Scientist: What surface of the target does the binder cover?

Colleague: A patch of strands and adjoining loops on the FixG C-terminal immunoglobulin-like domain-containing protein from a Cytophagales bacterium. It mixes hydrophobic side chains with polar and charged ones. Every structure and binding outcome we discuss is computed, not measured.

Scientist: The target sequence is: MVSLLLLRSDVETSILRTPGMTYQVREDGRISNLYNVSMLNKTTEELPLRLELVSPAGELSWVGDGISHVEQQASAEGTLFMIIDKQNLNPMKTEVEVAVYRGEELIETVKTNFMGPF

The starting design, an 89-residue minibinder, is: DEARVLLREIARKLREGQELLRNGASLDELRRKYREAVDVYYRAREYLAETGEDSDEVENLRILARFLRDSMYMLQDRIKTLEDEERRQ

Structure prediction before any mutation:
């Protein structure tokens, strides 16, 4: 038997809406939320890490340089916008799903909330 | 480019300000970070007033500058509170 607990994650990712902030209606009508991101590299080598918005369809836009590599046994922090067309928002589902890649390999999926004008 | 530099600086000041308010930072730390935030804020305002560009990056900068202004007010309020407490002791 192989337990998922024995295959502990090499990376821990936190994506949380910035406290005290609500959504924005952008000039093109898309809705955005601002997020604080933390990525912890538990391995003994520097990792190339990338985030991709899986659901709903939309865009991730880093504020500034973003997080592209994380040093061994360290964490990196950044800030990003998630920008989603209003037509892709569902009042019954306010959750977004973000994939975390190590190079070409999907290593985890993170879910977080998205606030919109419902 | 200058917008990207400003975006990075604002994001950092926002995170620092949030941490200071959460962790009960000293009056000296608050004053220093407040002055740093003010400097970045007015540099962003100057850039925004002069730019003719209408891009997602510029829009992001407008949004973050507004958040930084709000953070500055929160820092200022905390500084005032601590100054009042110090005066009473």
């Amino acid at each position: 038997m192989v337990s998922l607990l024995l295959l502990r994650s090499d990376v821990e990712t936190s994506i949380l809406r910035t406290p005290g902030m609500t959504y924005q209606v952008r000039e093109d009508g898309r809705i955005s939320n601002l997020y604080n991101v933390s990525m912890l590299n538990k391995t003994t080598e520097e990792l190339p890490l990338r985030l991709e918005l899986v659901s709903p369809a939309g865009e991730l836009s880093w504020v500034g340089d973003g997080i592209s590599h994380v040093e061994q046994q360290a964490s990196a922090e950044g800030t990003l916008f998630m920008i989603i067309d209003k037509q892709n928002l569902n009042p019954m589902k306010t959750e977004v799903e973000v994939a975390v890649y190590r190079g070409e390999e999907l290593i985890e999926t993170v879910k977080t909330n998205f606030m919109g004008p419902f | 480019d200058e917008a990207r530099v400003l975006l990075r600086e604002i994001a950092r000041k926002l995170r620092e300000g949030q941490e200071l308010l959460r962790n009960g930072a000293s009056l000296d730390e608050l004053r220093r970070k407040y002055r740093e935030a003010v400097d970045v804020y007015y540099r962003a305002r100057e850039y925004l007033a002069e730019t003719g560009e209408d891009s997602d990056e510029v829009e992001n900068l407008r949004i973050l500058a507004r958040f930084l202004r709000d953070s500055m007010y929160m820092l200022q309020d905390r500084i005032k509170t601590l100054e009042d407490e110090e005066r009473r002791q």

How do they meet?

Colleague: Through the binder's first and third helices. The first runs past target Val63, Gly64, Asp65 and Thr79, while the third lies across target Met21, Gln24, Arg26, Glu27, Leu34 and Phe81. Each mutation is made in the binder and judged against the template, meaning the best design up to that point.

Scientist: Is p.Glu59Gln bad news for binding?

Colleague: Yes, the prediction is weaker binding. Binder Glu59, in the third helix, forms a salt bridge with target Arg26. Glutamine keeps the hydrogen bond to the backbone of target Glu27 and avoids repelling its side chain, but has no charge for the bridge. Binder Arg4 also loses its salt bridge to target Asp65. Those losses may outweigh the relief, and the template stays.

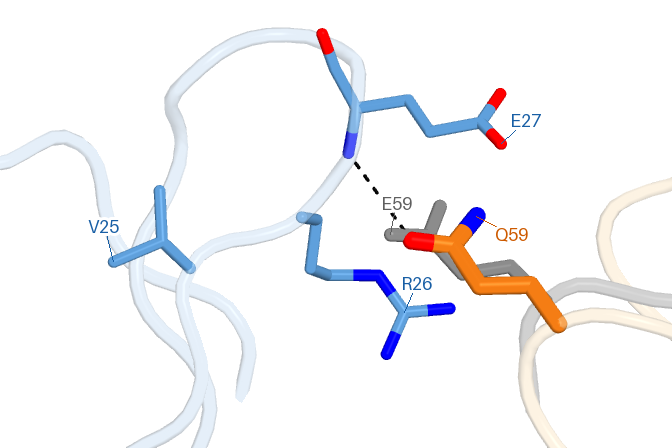
The p.Glu59Gln site beside target Val25, Arg26 and Glu27, with the old side chain gray, the new one orange and target residues blue. Throughout, dashed lines are the polar contacts of just the one model drawn; a bond that most other predictions lack is treated as absent in the text.

Scientist: What's the binding verdict on p.Leu64Val?

Colleague: Favorable: stronger predicted binding. In the third helix, binder Leu64 touches target Leu34, Val63 and Phe81, and valine keeps the latter two. Binder Arg66 and Phe67 now reach target Gln24, so the smaller side chain may let the helix settle better. Binder Asp54 and Asp56 also move clear of acidic target residues, though Asp56 gives up a salt bridge to target Arg30. This design becomes the template.

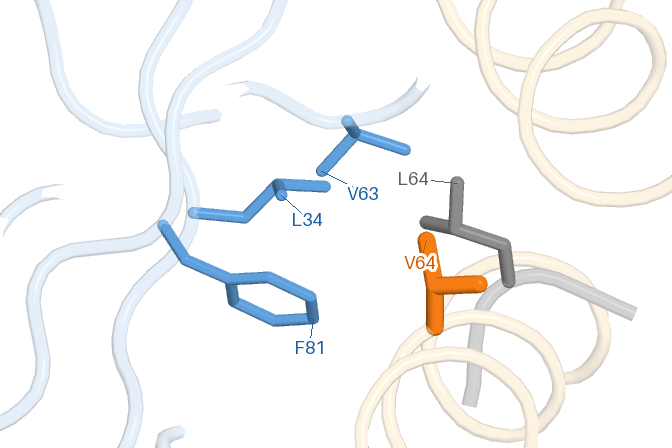
The p.Leu64Val site with target Leu34, Val63 and Phe81.

Scientist: Does p.Arg66Ala favor binding or disfavor it?

Colleague: Neither, the predictions suggest. Binder Arg66, further along that helix, lies against target Gln24 and hydrogen-bonds to the backbone of target Val25. Alanine loses that bond but touches target Met21 as well as Gln24, and binder Arg15 gains a salt bridge to target Glu77. The changes may cancel, and the template keeps arginine.

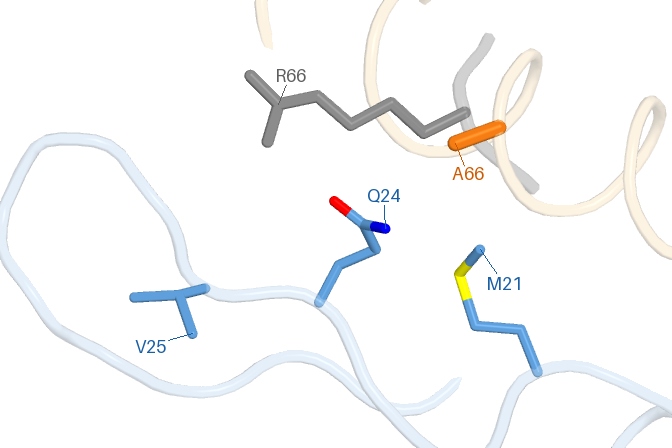
The p.Arg66Ala site with target Met21, Gln24 and Val25.

Scientist: Weaker or stronger with p.Leu30Val?

Colleague: Neither, as modelled. Binder position 30 is in the second helix, and neither side chain makes lasting contact with the target, which probably explains the indifference. Leucine stays.

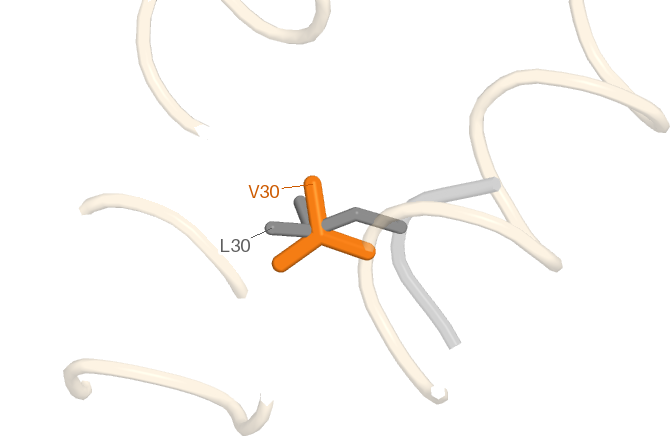
The p.Leu30Val site, with no target residue near enough to draw.

Scientist: Does p.Glu59Asn strengthen the binder's hold?

Colleague: No, predicted binding stays roughly where it was. The shorter asparagine only grazes target Arg26 and Glu27, giving up both the backbone hydrogen bond and the charge repulsion at Glu27. Binder Arg62 picks up a salt bridge to that residue. In this template binder Glu59 already lacks its bridge to target Arg26, so there may be less to lose than in the glutamine design. Glutamate stays.

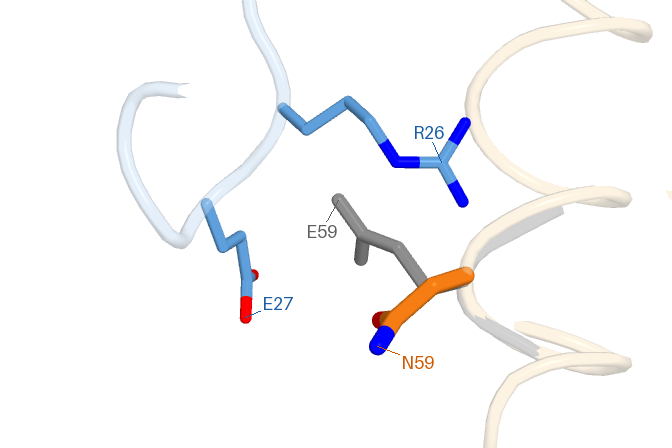
The p.Glu59Asn site with target Arg26 and Glu27.

Scientist: Would p.Ile63Lys be an upgrade?

Colleague: No, a large predicted downgrade. Binder Ile63, in the third helix, nestles against target Gln24, Arg26 and Phe81. With lysine, the binder can't be placed reliably, so there are no new contacts to interpret. A long, positive side chain plausibly suits neither the aromatic ring nor the nearby arginine. The template is unchanged.

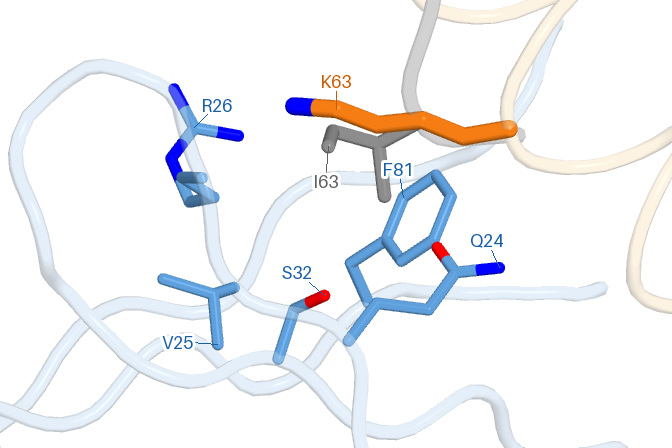
The p.Ile63Lys site with target Gln24, Val25, Arg26, Ser32 and Phe81.

Scientist: Is p.Ile63Phe bad news?

Colleague: Yes, binding is predicted to be much weaker. Phenylalanine meets the same target residues, Gln24, Arg26 and Phe81, while binder Glu59 regains its bridge to target Arg26 and loses some contact with target Glu27. That hardly explains so large a drop. My inference is that the ring is too bulky, even though it is hydrophobic. Isoleucine stays.

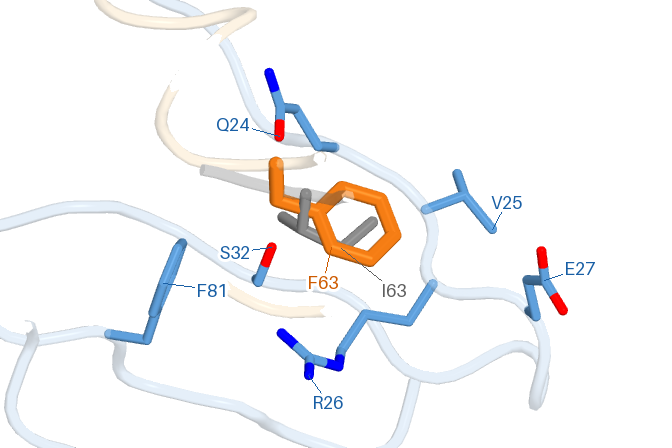
The p.Ile63Phe site with target Gln24, Val25, Arg26, Glu27, Ser32 and Phe81.

Scientist: What's the verdict on p.Arg8Met?

Colleague: Indifferent: no real change in predicted binding. Binder Arg8, in the first helix, rests against target Asp65 and forms a salt bridge with it. Methionine can't pair charges but lies along target Gly64 and Asp65. That contact, with small shifts such as binder Gln18 bonding to the backbone of target Arg17, may compensate. The template keeps arginine.

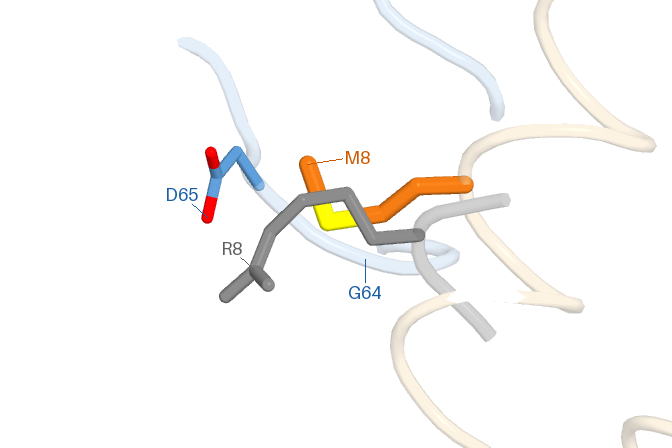
The p.Arg8Met site with target Gly64 and Asp65.

Scientist: Does p.Ile63Val favor binding or disfavor it?

Colleague: It favors it, by the predictions. Valine is a carbon smaller than isoleucine yet still reaches target Gln24, Arg26 and Phe81. Binder Phe67 now meets target Tyr23, and binder Arg62 forms a salt bridge with target Glu27. A compact hydrophobic group seems to fill this spot while letting its neighbors approach. This is the new template, with valine at binder positions 63 and 64.

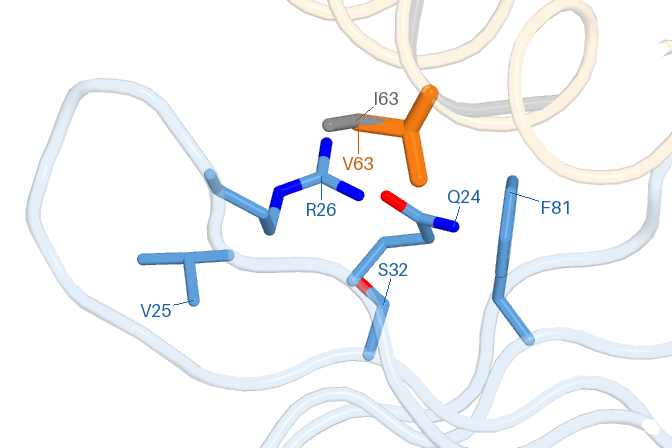
The p.Ile63Val site with target Gln24, Val25, Arg26, Ser32 and Phe81.

Scientist: Weaker or stronger with p.Val64Ile?

Colleague: Weaker, as computed. Isoleucine adds target Leu34 to valine's contacts with target Val63 and Phe81. Binder Ala11 reaches target Thr79, while binder Arg8 lies less snugly against target Asp65. Leucine and isoleucine both trail valine here, which suggests that extra bulk shifts the fit unfavorably even when it touches more of the target. Valine stays.

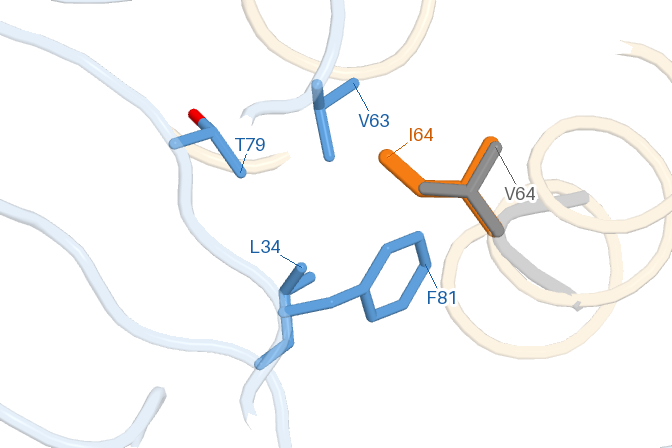
The p.Val64Ile site with target Leu34, Val63, Thr79 and Phe81.

Scientist: On this template, does p.Arg8Met strengthen the hold?

Colleague: No, predicted binding gets weaker. Methionine again trades the salt bridge with target Asp65 for contact along target Gly64 and Asp65. Binder Arg4 takes over the charge pairing, but binder Phe67 loses the contact with target Tyr23 that came with binder Val63. That may be why a previously harmless mutation now costs something. Arginine stays.

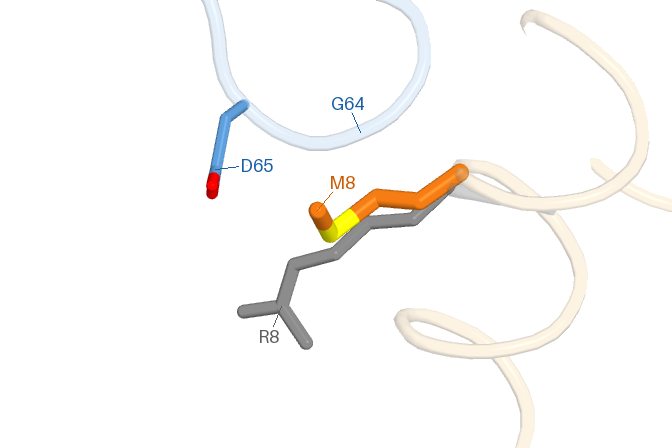
The p.Arg8Met site in the binder carrying Val63, with target Gly64 and Asp65.

Scientist: Suppose someone swapped in p.Val63Pro. Would that be an upgrade?

Colleague: No, a steep downgrade in the predictions. Where valine sits firmly against target Gln24, Arg26 and Phe81, proline only brushes target Arg26, Ser32 and Phe81. Binder Glu59 also loses its hydrogen bond to the backbone of target Glu27. Proline lacks the backbone hydrogen that a helix normally uses, so it may distort this stretch as well as fill the site poorly. The template stands.

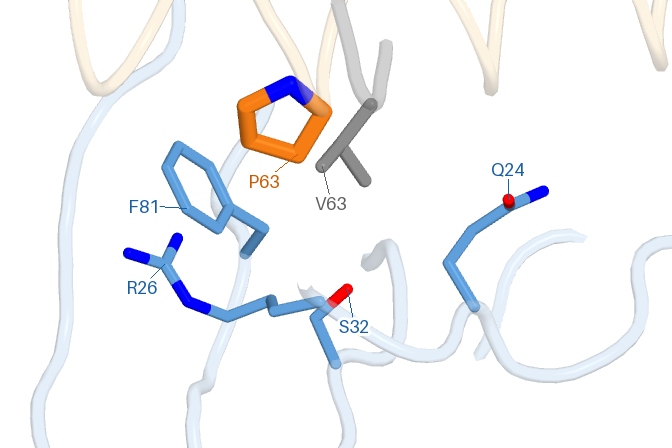
The p.Val63Pro site with target Gln24, Arg26, Ser32 and Phe81.

Scientist: Is p.Arg8Glu bad news?

Colleague: Yes, binding is expected to weaken. Glutamate touches target Gly64 and Asp65 and hydrogen-bonds to the backbone of the latter, but it replaces a salt bridge with neighboring negative charges. Binder Arg4 again pairs with target Asp65, apparently without making up the difference. The template keeps Arg8.

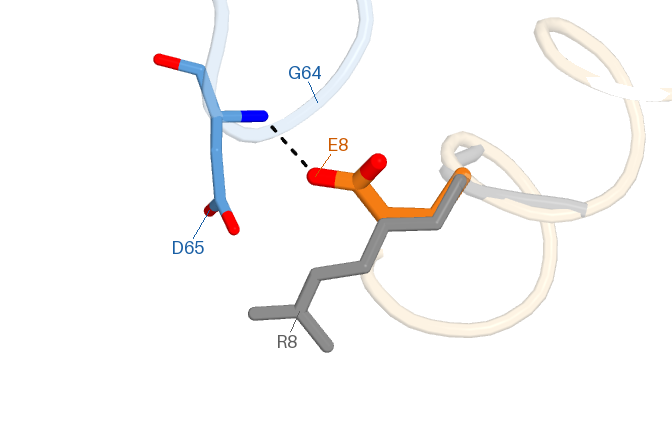
The p.Arg8Glu site with target Gly64 and Asp65.

Scientist: And the verdict on p.Arg66Pro?

Colleague: Favorable: binding is predicted to strengthen. Arginine's hydrogen bonds to target Gln24 and the Val25 backbone disappear, and proline's ring sits against target Met21 and Gln24. Binder Asp70 leaves its hydrogen bond with target Gln24 for one with the backbone of target Met21. Alanine touched the same target residues without a gain on an earlier template, so shortening alone probably isn't the reason. Proline may reshape the helix to suit the target's Met21 loop. This design becomes the template.

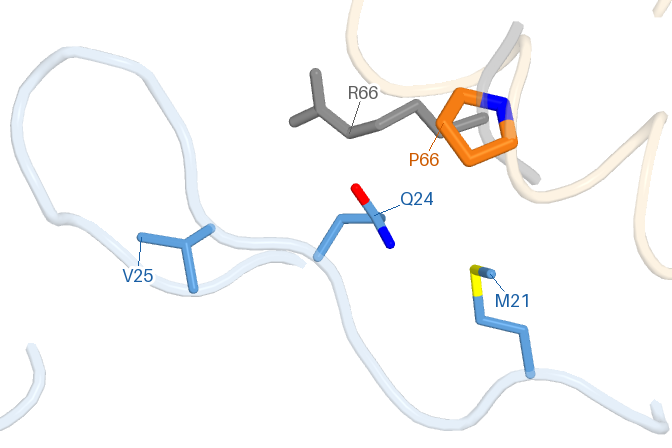
The p.Arg66Pro site with target Met21, Gln24 and Val25.

Scientist: Does p.Arg8Leu favor binding or disfavor it?

Colleague: It strongly disfavors it, as modelled. Leucine touches target Gly64 and Asp65 but forfeits the salt bridge, which again passes to binder Arg4. Further away, binder Asn60 loses its hydrogen bond to target Ser61, and binder Phe67 loses target Tyr23 and Phe81. Since methionine once lost the bridge harmlessly, this wider loosening may account for the size of the drop. Arginine stays.

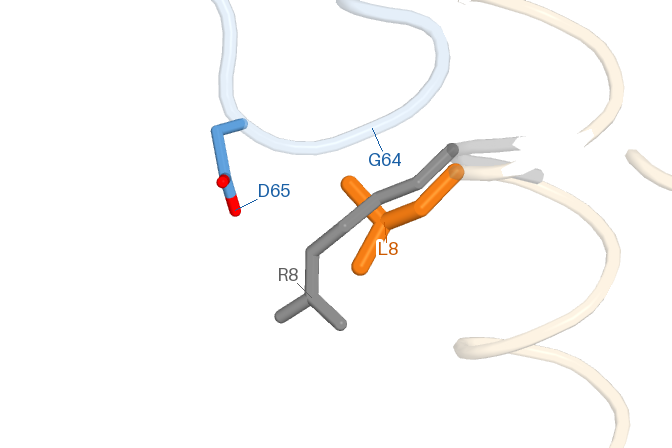
The p.Arg8Leu site with target Gly64 and Asp65.

Scientist: Weaker or stronger with p.Asp54Lys?

Colleague: Neither, by the predictions. Binder position 54 is in the loop before the third helix. The aspartate comes near target Glu27 in some earlier designs, but here neither it nor lysine keeps any contact, so reversing the charge probably has little to act on. The template is unchanged.

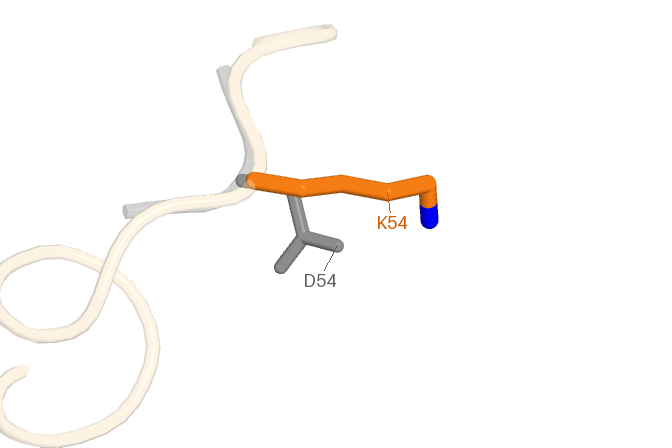
The p.Asp54Lys site, with no target residue near enough to draw.

Scientist: Does p.Arg4Gln strengthen the hold?

Colleague: No, computed binding is about the same. Binder Arg4, early in the first helix, has no persistent target contact in this template. With glutamine there, both it and binder Arg8 touch target Gly64, to little apparent effect. Arg4 seems dispensable while Arg8 pairs with target Asp65, but the mutation isn't carried forward.

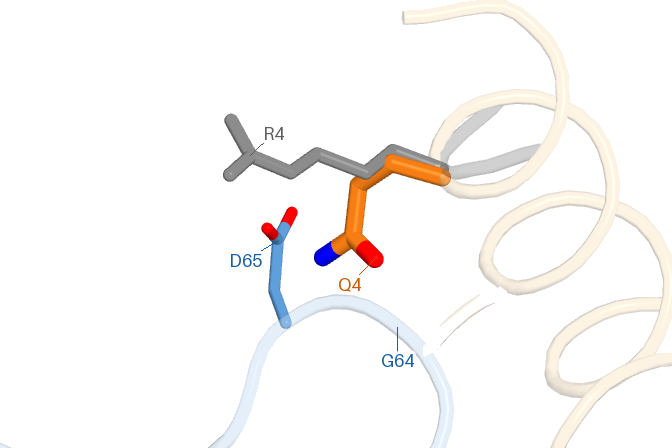
The p.Arg4Gln site with target Gly64 and Asp65.

Scientist: Which design is best overall?

Colleague: The one carrying p.Ile63Val, p.Leu64Val and p.Arg66Pro. It is predicted to bind far better than the starting design, with a confidently modelled interface.

Its sequence is: DEARVLLREIARKLREGQELLRNGASLDELRRKYREAVDVYYRAREYLAETGEDSDEVENLRVVAPFLRDSMYMLQDRIKTLEDEERRQ

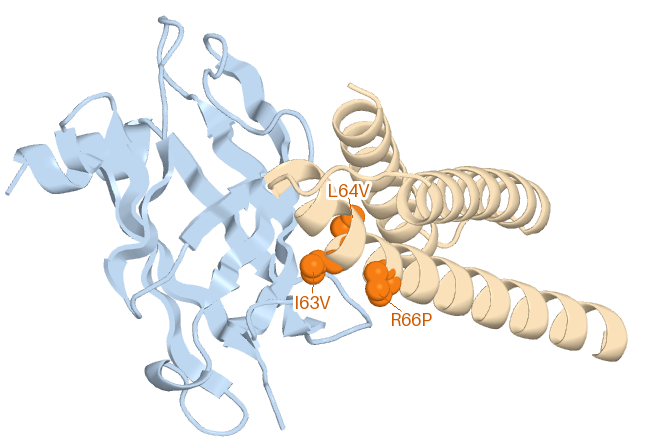
The whole final complex, with the target pale blue, the binder pale orange and the side chains that differ from the start as orange spheres.

Scientist: So what does this target want from a binder?

Colleague: The predictions favor compact hydrophobic side chains around target Phe81. Valine does best at binder position 63, facing target Gln24 and Arg26, and at 64, facing target Leu34 and Val63. They also favor proline at binder position 66, against target Met21 and Gln24, and arginine at 8, paired with target Asp65.

In the final model, binder Phe67 spreads across target Met21, Tyr23, Gln24, Leu34 and Phe81, and binder Arg15, Gln18, Asn60 and Asp70 supply hydrogen bonds, though no mutation tests those positions directly. Binder positions 4, 30 and 54 tolerate the changes tried.

The predictions argue against lysine, phenylalanine or proline at binder position 63, anything larger than valine among the residues tried at 64, and giving up Arg8, especially for leucine. They also caution against removing the charge at binder position 59 when it pairs with target Arg26.